# A minibinder against a CS domain, variant by variant

The target is a CS domain-containing protein from Sar, and the sequence here may cover only one domain of it.

Target sequence: MTAVERRVFKHNDQVIYEWEQSLEELNVYIRPPPGITANMILCEISANHVALGLRGTTDKFLNHDLSSSVVVAESYWMLDQGELTINLQKMKKGLMWPSVFVGHGELDPMAQEATKRQMMLERFQEENPGFDFSGAEFNGSAPDPRTFMGGVKYS

The site has two neighboring parts: a beta sheet with an accessible edge strand, and a largely nonpolar patch bordered by loops and a short helix. The 65-residue minibinder lays its second helix on the patch, pairs a short strand with the sheet's edge, and rests its third helix on the sheet's face.

Starting binder: SEEEEYKGLSPHERMAVFGRRARAQGNGVDDDPNAFHPNGATKDPEQRERVIARAERQAERLRNR

The two are predicted to dock like this:
């Protein structure tokens, strides 16, 4: 049983990138053609946009808006053993992204559901140390109902 | 011309042509082919160290797959 499988984005029957996500981050993977070194790459990660291209040209390999926001100062890219990785730290931890970029098509429903279940488990494991759900109050509340719906108390 | 050579190529193919030309011109001679690049906005030294450490761990994980 594999824990997480890479998702593949294709355009015109060509793999453009692979990606995966966790509770806290996304990783986008690209294999540049042989001969590309890190110094040739320009990769700009913004809160809502990624641009990837080569030094000395205006053509972009990627130039797209992200599906949600990322924490720029915590995000990075790297080139290692011929694989370019763009690491995007989610601003909203726990939010499942149905795609990396707007307009690139959403994961199919089965993949979305599997990802949501994986992330729910990860969230419970992170929140497990000592949180006391019996003490939750409506006045600021997380699954509360308010978070879950505040009406309970007066009804 | 360079523009004519790129005409009709996919983005991937354009990247390949550009890379060959850049190597022929020596533009990548001094580069470290493996590099970790915190985003330029990462100016806080402690934050930068954490980001670099995360990137190094990610690289190790990927090499061991």

All structures and binding outcomes here come from computation, not measurement. Each mutation is made in the binder, on the best design so far, which serves as the baseline.

## 1. Arg65Ala

The binder's last residue, Arg65, sits near the like charge of target Arg6. If you make Arg65Ala, predicted binding stays put. Alanine finds no steady partner, and binder Ala22 loses contact with target Met40. The repulsion probably costs little at a chain end.

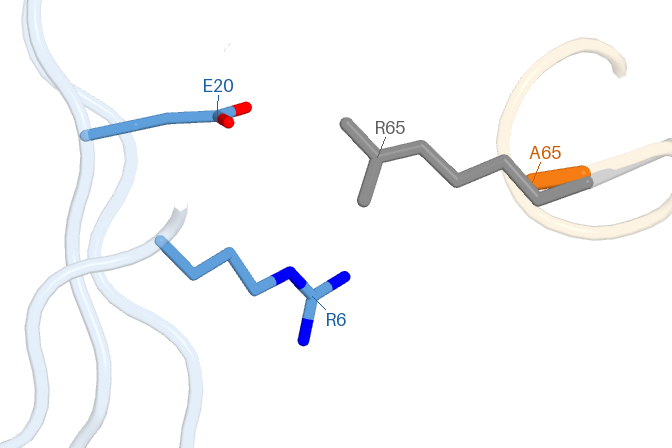
Arg65Ala near target Arg6 and Glu20, with the old side chain gray, the new one orange and target residues blue. Dashes in these pictures mark polar contacts in a single prediction; the discussion ignores those that don't recur across predictions.

## 2. His37Phe

His37, in the binder's strand, lies against target Trp77 and shares a backbone hydrogen bond with it. The predicted outcome of His37Phe is no real change in binding. Phenylalanine keeps both interactions and reaches target Ala38, while some contacts elsewhere lapse. Pairing through the backbone may leave room for either ring.

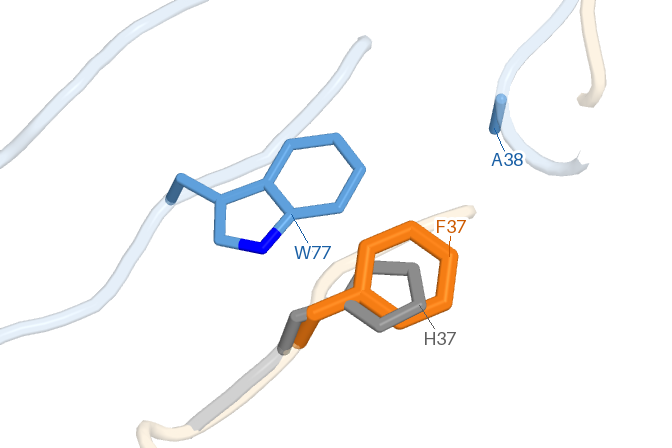
His37Phe with target Ala38 and Trp77.

## 3. Ala55Ile

Ala55, in the third helix, rests on target Tyr76. Against the baseline, Ala55Ile lowers predicted affinity. Isoleucine still touches Tyr76, but binder Gln58 switches its hydrogen bond from target Tyr29 to target Asn27. The bulkier, branched side chain may disturb how the helix sits on the sheet.

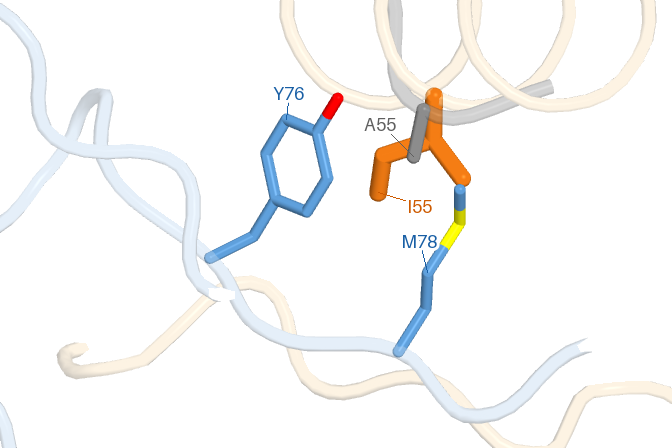
Ala55Ile with target Tyr76 and Met78.

## 4. Arg54Tyr

Neighboring Arg54 holds target Glu74 by a salt bridge and a hydrogen bond to its backbone, and leans on target Gln89. If you make Arg54Tyr, predicted binding drops sharply. The binder can no longer be placed reliably. Tyrosine lacks arginine's charge and flexible reach, so losing the grip on Glu74 is the likely cause.

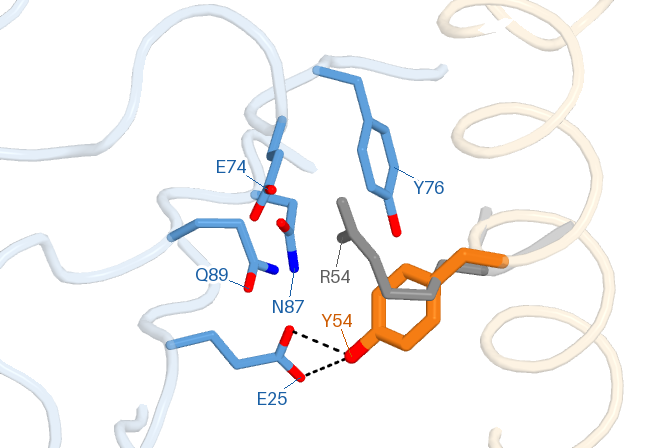
Arg54Tyr with target Glu74, Tyr76 and Gln89.

## 5. Ala55Phe

Ala55Phe puts an aromatic ring where the binder's methyl group meets target Tyr76. The outcome is a predicted loss of binding, with no dependable model of the complex. Together with the isoleucine result, this suggests that the helix lies too close to the sheet for a large side chain.

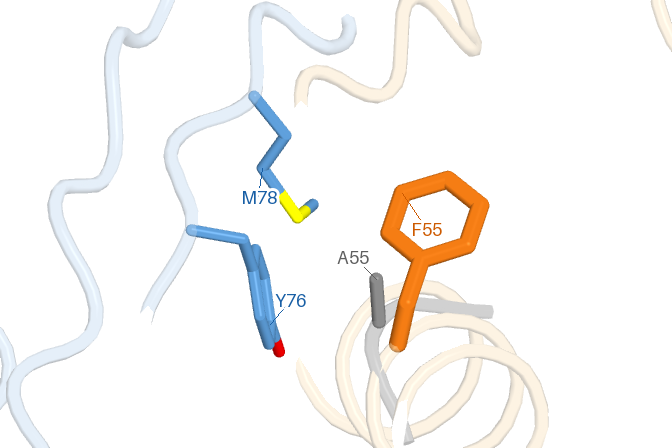
Ala55Phe with target Tyr76 and Met78.

## 6. Met15Phe

Met15, in the second helix, nestles among target Pro32, Pro33, Ile36, Leu54 and Phe61. Met15Phe keeps predicted affinity at baseline. The ring retains these partners except Ile36, and binder Phe18 and Gln47 lose some packing. The patch seems to accept either large hydrophobic residue.

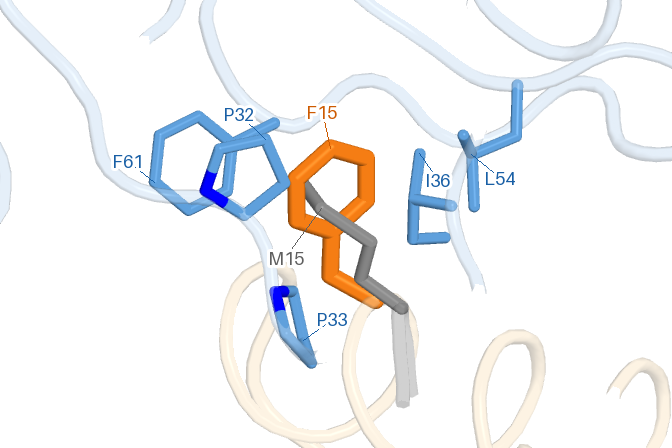
Met15Phe among target Pro32, Pro33, Ile36, Leu54 and Phe61.

## 7. Asn27Val

Binder Asn27, in the loop after the second helix, has no lasting contact with the target. If you make Asn27Val, predicted binding goes up, and this variant becomes the baseline.

Valine only grazes target Met40, but the interface rearranges. Binder His12, Asn34 and Phe36 gain contacts with target Phe61, Gln81 and Asp80, respectively, while binder Ala35 and His37 lose their backbone bonds to target Leu79 and Trp77. The benefit may come more from this resettling than from valine's own contact.

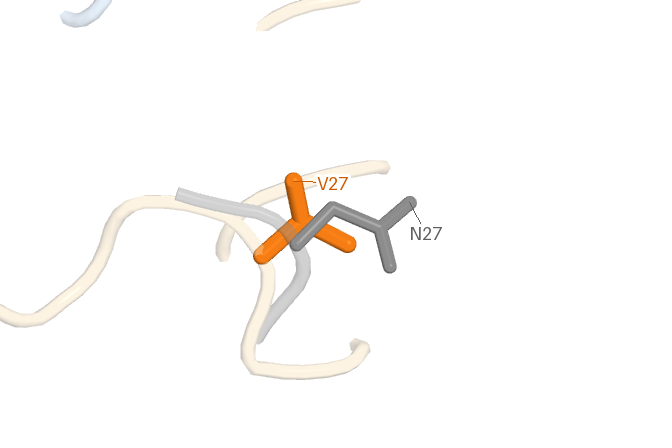
Asn27Val, with no target residue near enough to draw.

## 8. Val51Lys

Val51, in the third helix, fits against target Glu74 and Tyr76. The outcome of Val51Lys is a large loss of predicted binding, and the binder's placement becomes uncertain. Although lysine could in principle pair with Glu74, a long, charged side chain probably cannot replace valine's compact nonpolar packing.

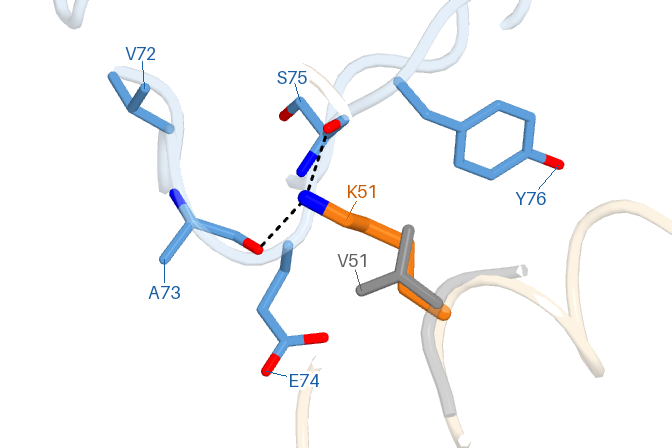
Val51Lys with target Val72 through Tyr76.

## 9. His12Asp

His12, early in the second helix, now touches target Phe61. Relative to the baseline, His12Asp lowers computed affinity. Aspartate contacts target Gln14 instead and the binder shifts, separating its Met15 from target Leu54 and its Ala16 from target Pro33, though other contacts form. A carboxylate is probably unwelcome beside this nonpolar patch.

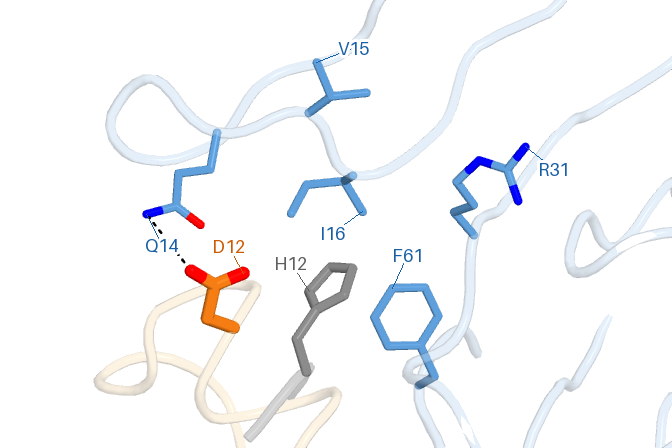
His12Asp with target Gln14, Ile16 and Phe61.

## 10. Gly19Tyr

Gly19, in the second helix, just brushes target Gly35, Ile36 and Met40. If you make Gly19Tyr, predicted binding goes down. Tyrosine presses against the same residues, but contacts shuffle along the helix, with binder His12 leaving target Phe61 and binder Phe18 leaving target Thr57. The ring may act as a wedge where glycine allows a close approach.

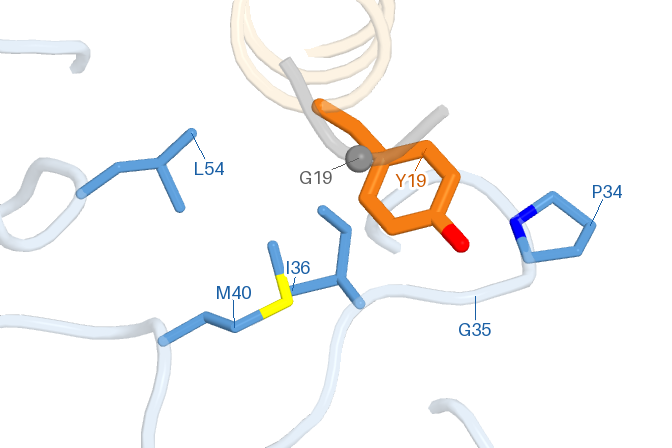
Gly19Tyr with target Gly35, Ile36 and Met40.

## 11. Gly40Pro

Gly40, in the binder's strand, makes only glancing contact with target Ser75 and Tyr76. The outcome of Gly40Pro is a gain in predicted binding, and it joins Asn27Val in the baseline. Proline touches those residues just as lightly, while binder Arg23 picks up target Met40. Local contacts hardly explain the gain; proline may restrict a flexible backbone to a shape suited to binding.

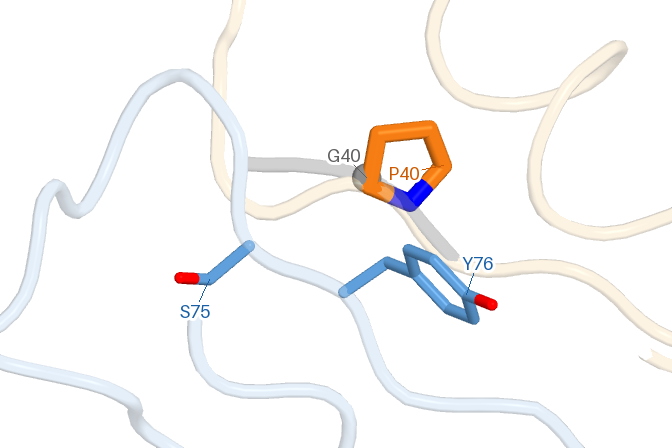
Gly40Pro with target Ser75 and Tyr76.

## 12. Asn39Leu

Binder Asn39 is now the strand residue that lies against target Trp77 and pairs with its backbone. Compared with the baseline, Asn39Leu lowers modeled affinity. Leucine preserves both interactions, so the contacts leave this loss unexplained.

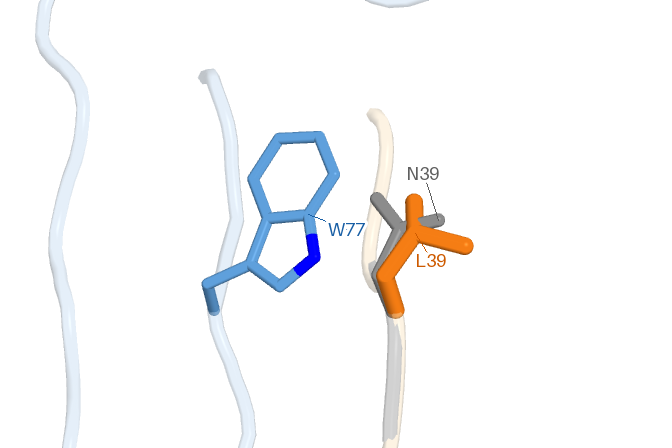
Asn39Leu with target Trp77.

## 13. Arg65Ser

The binder's terminal Arg65 remains close to target Arg6. If you make Arg65Ser, predicted binding stays about level. Serine has no stable contact, and binder Arg63 stops touching target Gln81. As with alanine, removing the charge seems to buy nothing.

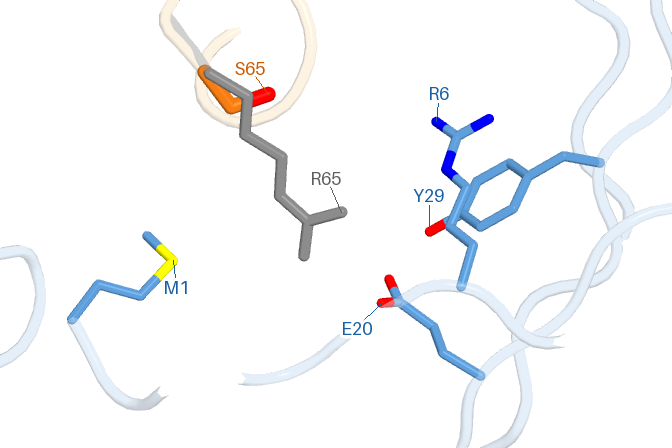
Arg65Ser with target Met1, Arg6, Glu20 and Tyr29.

## 14. Ala22Leu

Ala22, late in the second helix, touches target Met40. The outcome of Ala22Leu is stronger predicted binding, and the mutation is carried into the baseline. Leucine keeps Met40 and extends to target Leu54 and Arg55. It probably fills space that alanine cannot reach, burying more nonpolar surface while leaving other contacts intact.

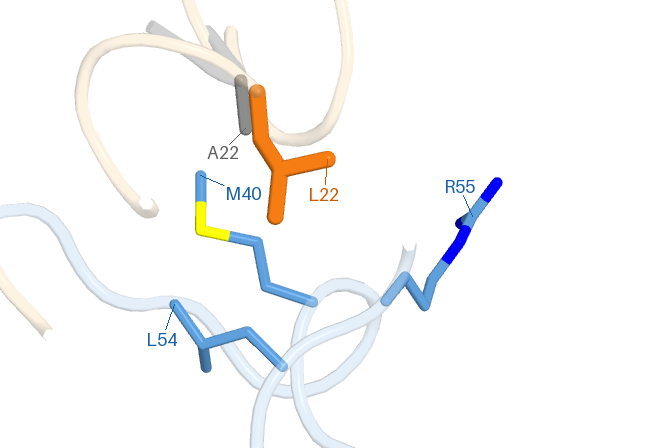
Ala22Leu with target Met40, Leu54 and Arg55.

## 15. Arg65Asp

Arg65Asp reverses the binder's positive charge near target Arg6. Predicted affinity remains at baseline. Aspartate forms no lasting salt bridge, perhaps because the terminus is too mobile and exposed for either charge to matter.

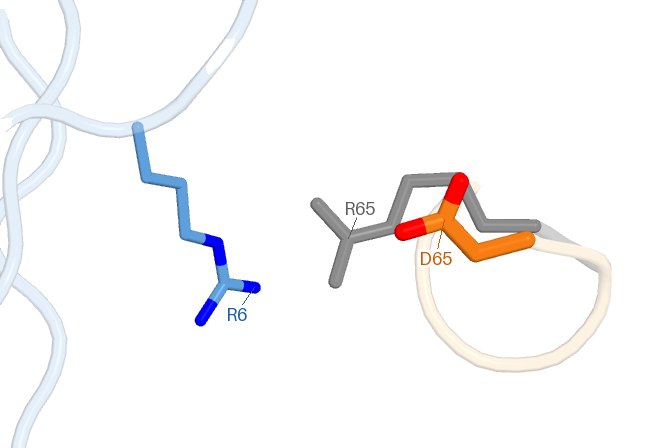
Arg65Asp with target Arg6.

## 16. His12Met

In this baseline, binder His12 sits against target Ile16 and Phe61. If you make His12Met, expected binding hardly moves. Methionine keeps Phe61 and swaps Ile16 for target Pro33, apparently an even trade of nonpolar contacts.

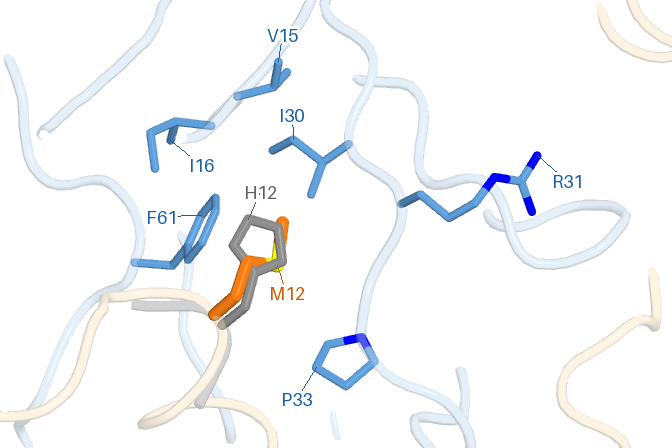
His12Met with target Ile16, Pro33 and Phe61.

## 17. His12Phe

His12Phe offers a larger, nonpolar ring to histidine's partners, target Ile16 and Phe61. The computed outcome is no real change in binding. Phenylalanine keeps both and adds target Gln14, Ile30 and Pro33, so broader contact need not mean a better design. The position seems to tolerate sizable neutral residues, in contrast to the short, charged aspartate.

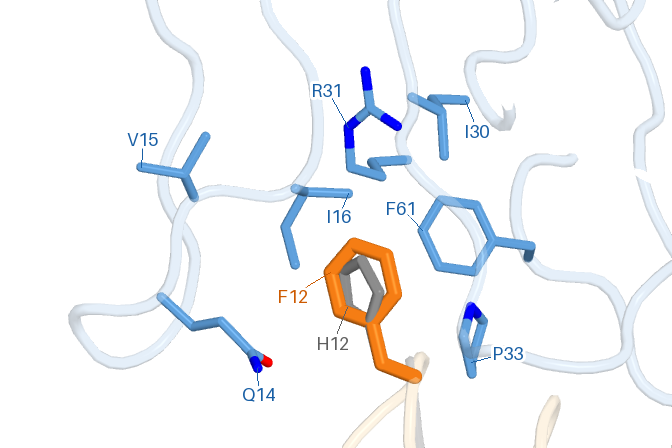
His12Phe with target Gln14, Ile16, Ile30, Pro33 and Phe61.

## 18. Ala55Ser

Ala55Ser adds a hydroxyl to the binder side chain resting on target Tyr76. Predicted affinity holds at baseline. Serine keeps that contact, though binder Asp31 loses its hydrogen bond to target Asn39. Given the losses with isoleucine and phenylalanine, size appears to matter more than polarity here.

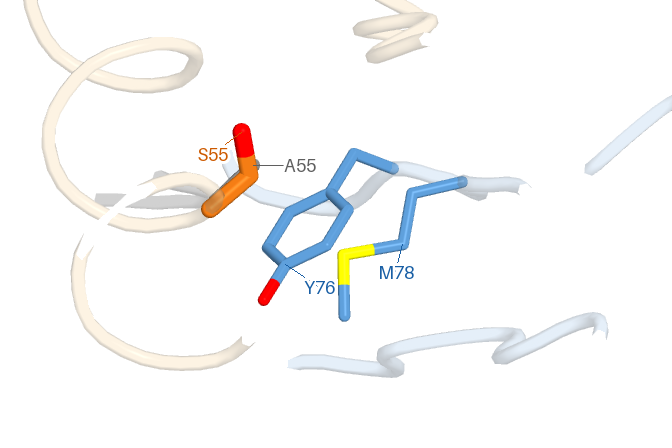
Ala55Ser with target Tyr76 and Met78.

## 19. Asn34His

Asn34, in the loop before the binder's strand, shares a backbone hydrogen bond with target Gln81. If you make Asn34His, predicted binding is essentially unchanged. Histidine keeps that bond and adds hydrogen bonding and packing with Gln81, while the bond from binder Asp31 to target Asn39 disappears. These changes may offset each other.

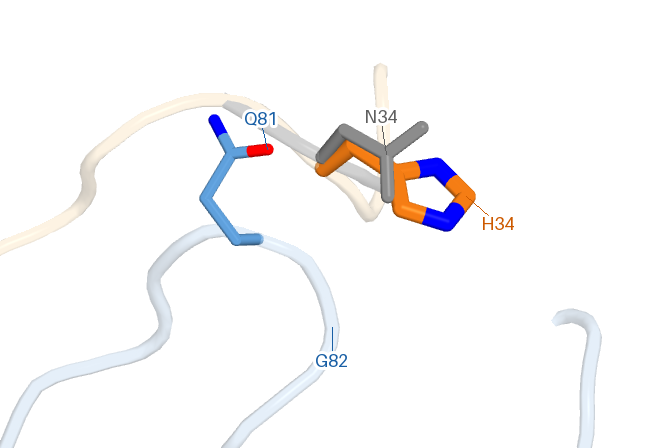
Asn34His with target Gln81 and Gly82.

## What this target wants from a binder

The best design carries Asn27Val + Gly40Pro + Ala22Leu and is predicted to bind far better than the start, with a confidently modeled interface.

Final binder: SEEEEYKGLSPHERMAVFGRRLRAQGVGVDDDPNAFHPNPATKDPEQRERVIARAERQAERLRNR

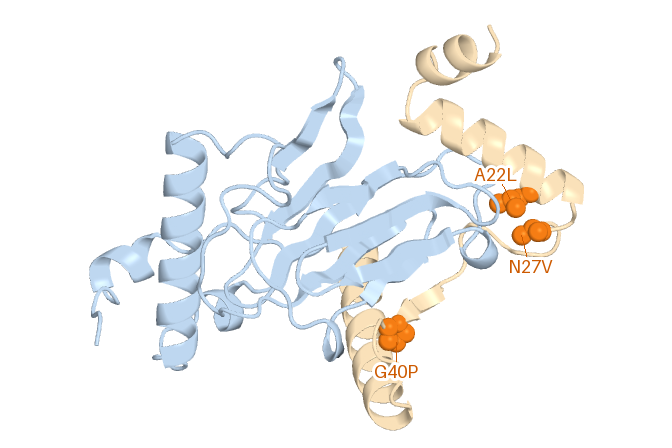
The final complex, with the target pale blue, the binder pale orange, and the side chains from Asn27Val, Gly40Pro and Ala22Leu as orange spheres.

On the nonpolar patch, the predictions favor methionine or phenylalanine at binder position 15, and leucine at 22 to reach target Met40, Leu54 and Arg55. Binder position 12 accepts histidine, methionine or phenylalanine, while 19 does better as glycine than as tyrosine. In the following loop, valine is preferred to asparagine at 27.

Along the sheet's edge, the favored design relies on backbone pairing. Binder His37, Asn39 and Ala41 bond to target Leu79, Trp77 and Ser75, a register shifted by two residues from the start. Proline is favored at binder position 40, possibly for its rigidity, and asparagine over leucine at 39.

On the sheet's face, the predictions favor binder Arg54 for its salt bridge to target Glu74, a compact nonpolar residue at 51, and a small one at 55 against target Tyr76. The largest predicted losses come from Arg54Tyr and Val51Lys. Bulk at binder positions 19 and 55 and aspartate at 12 are also best avoided, whereas the charge at 65 makes little difference.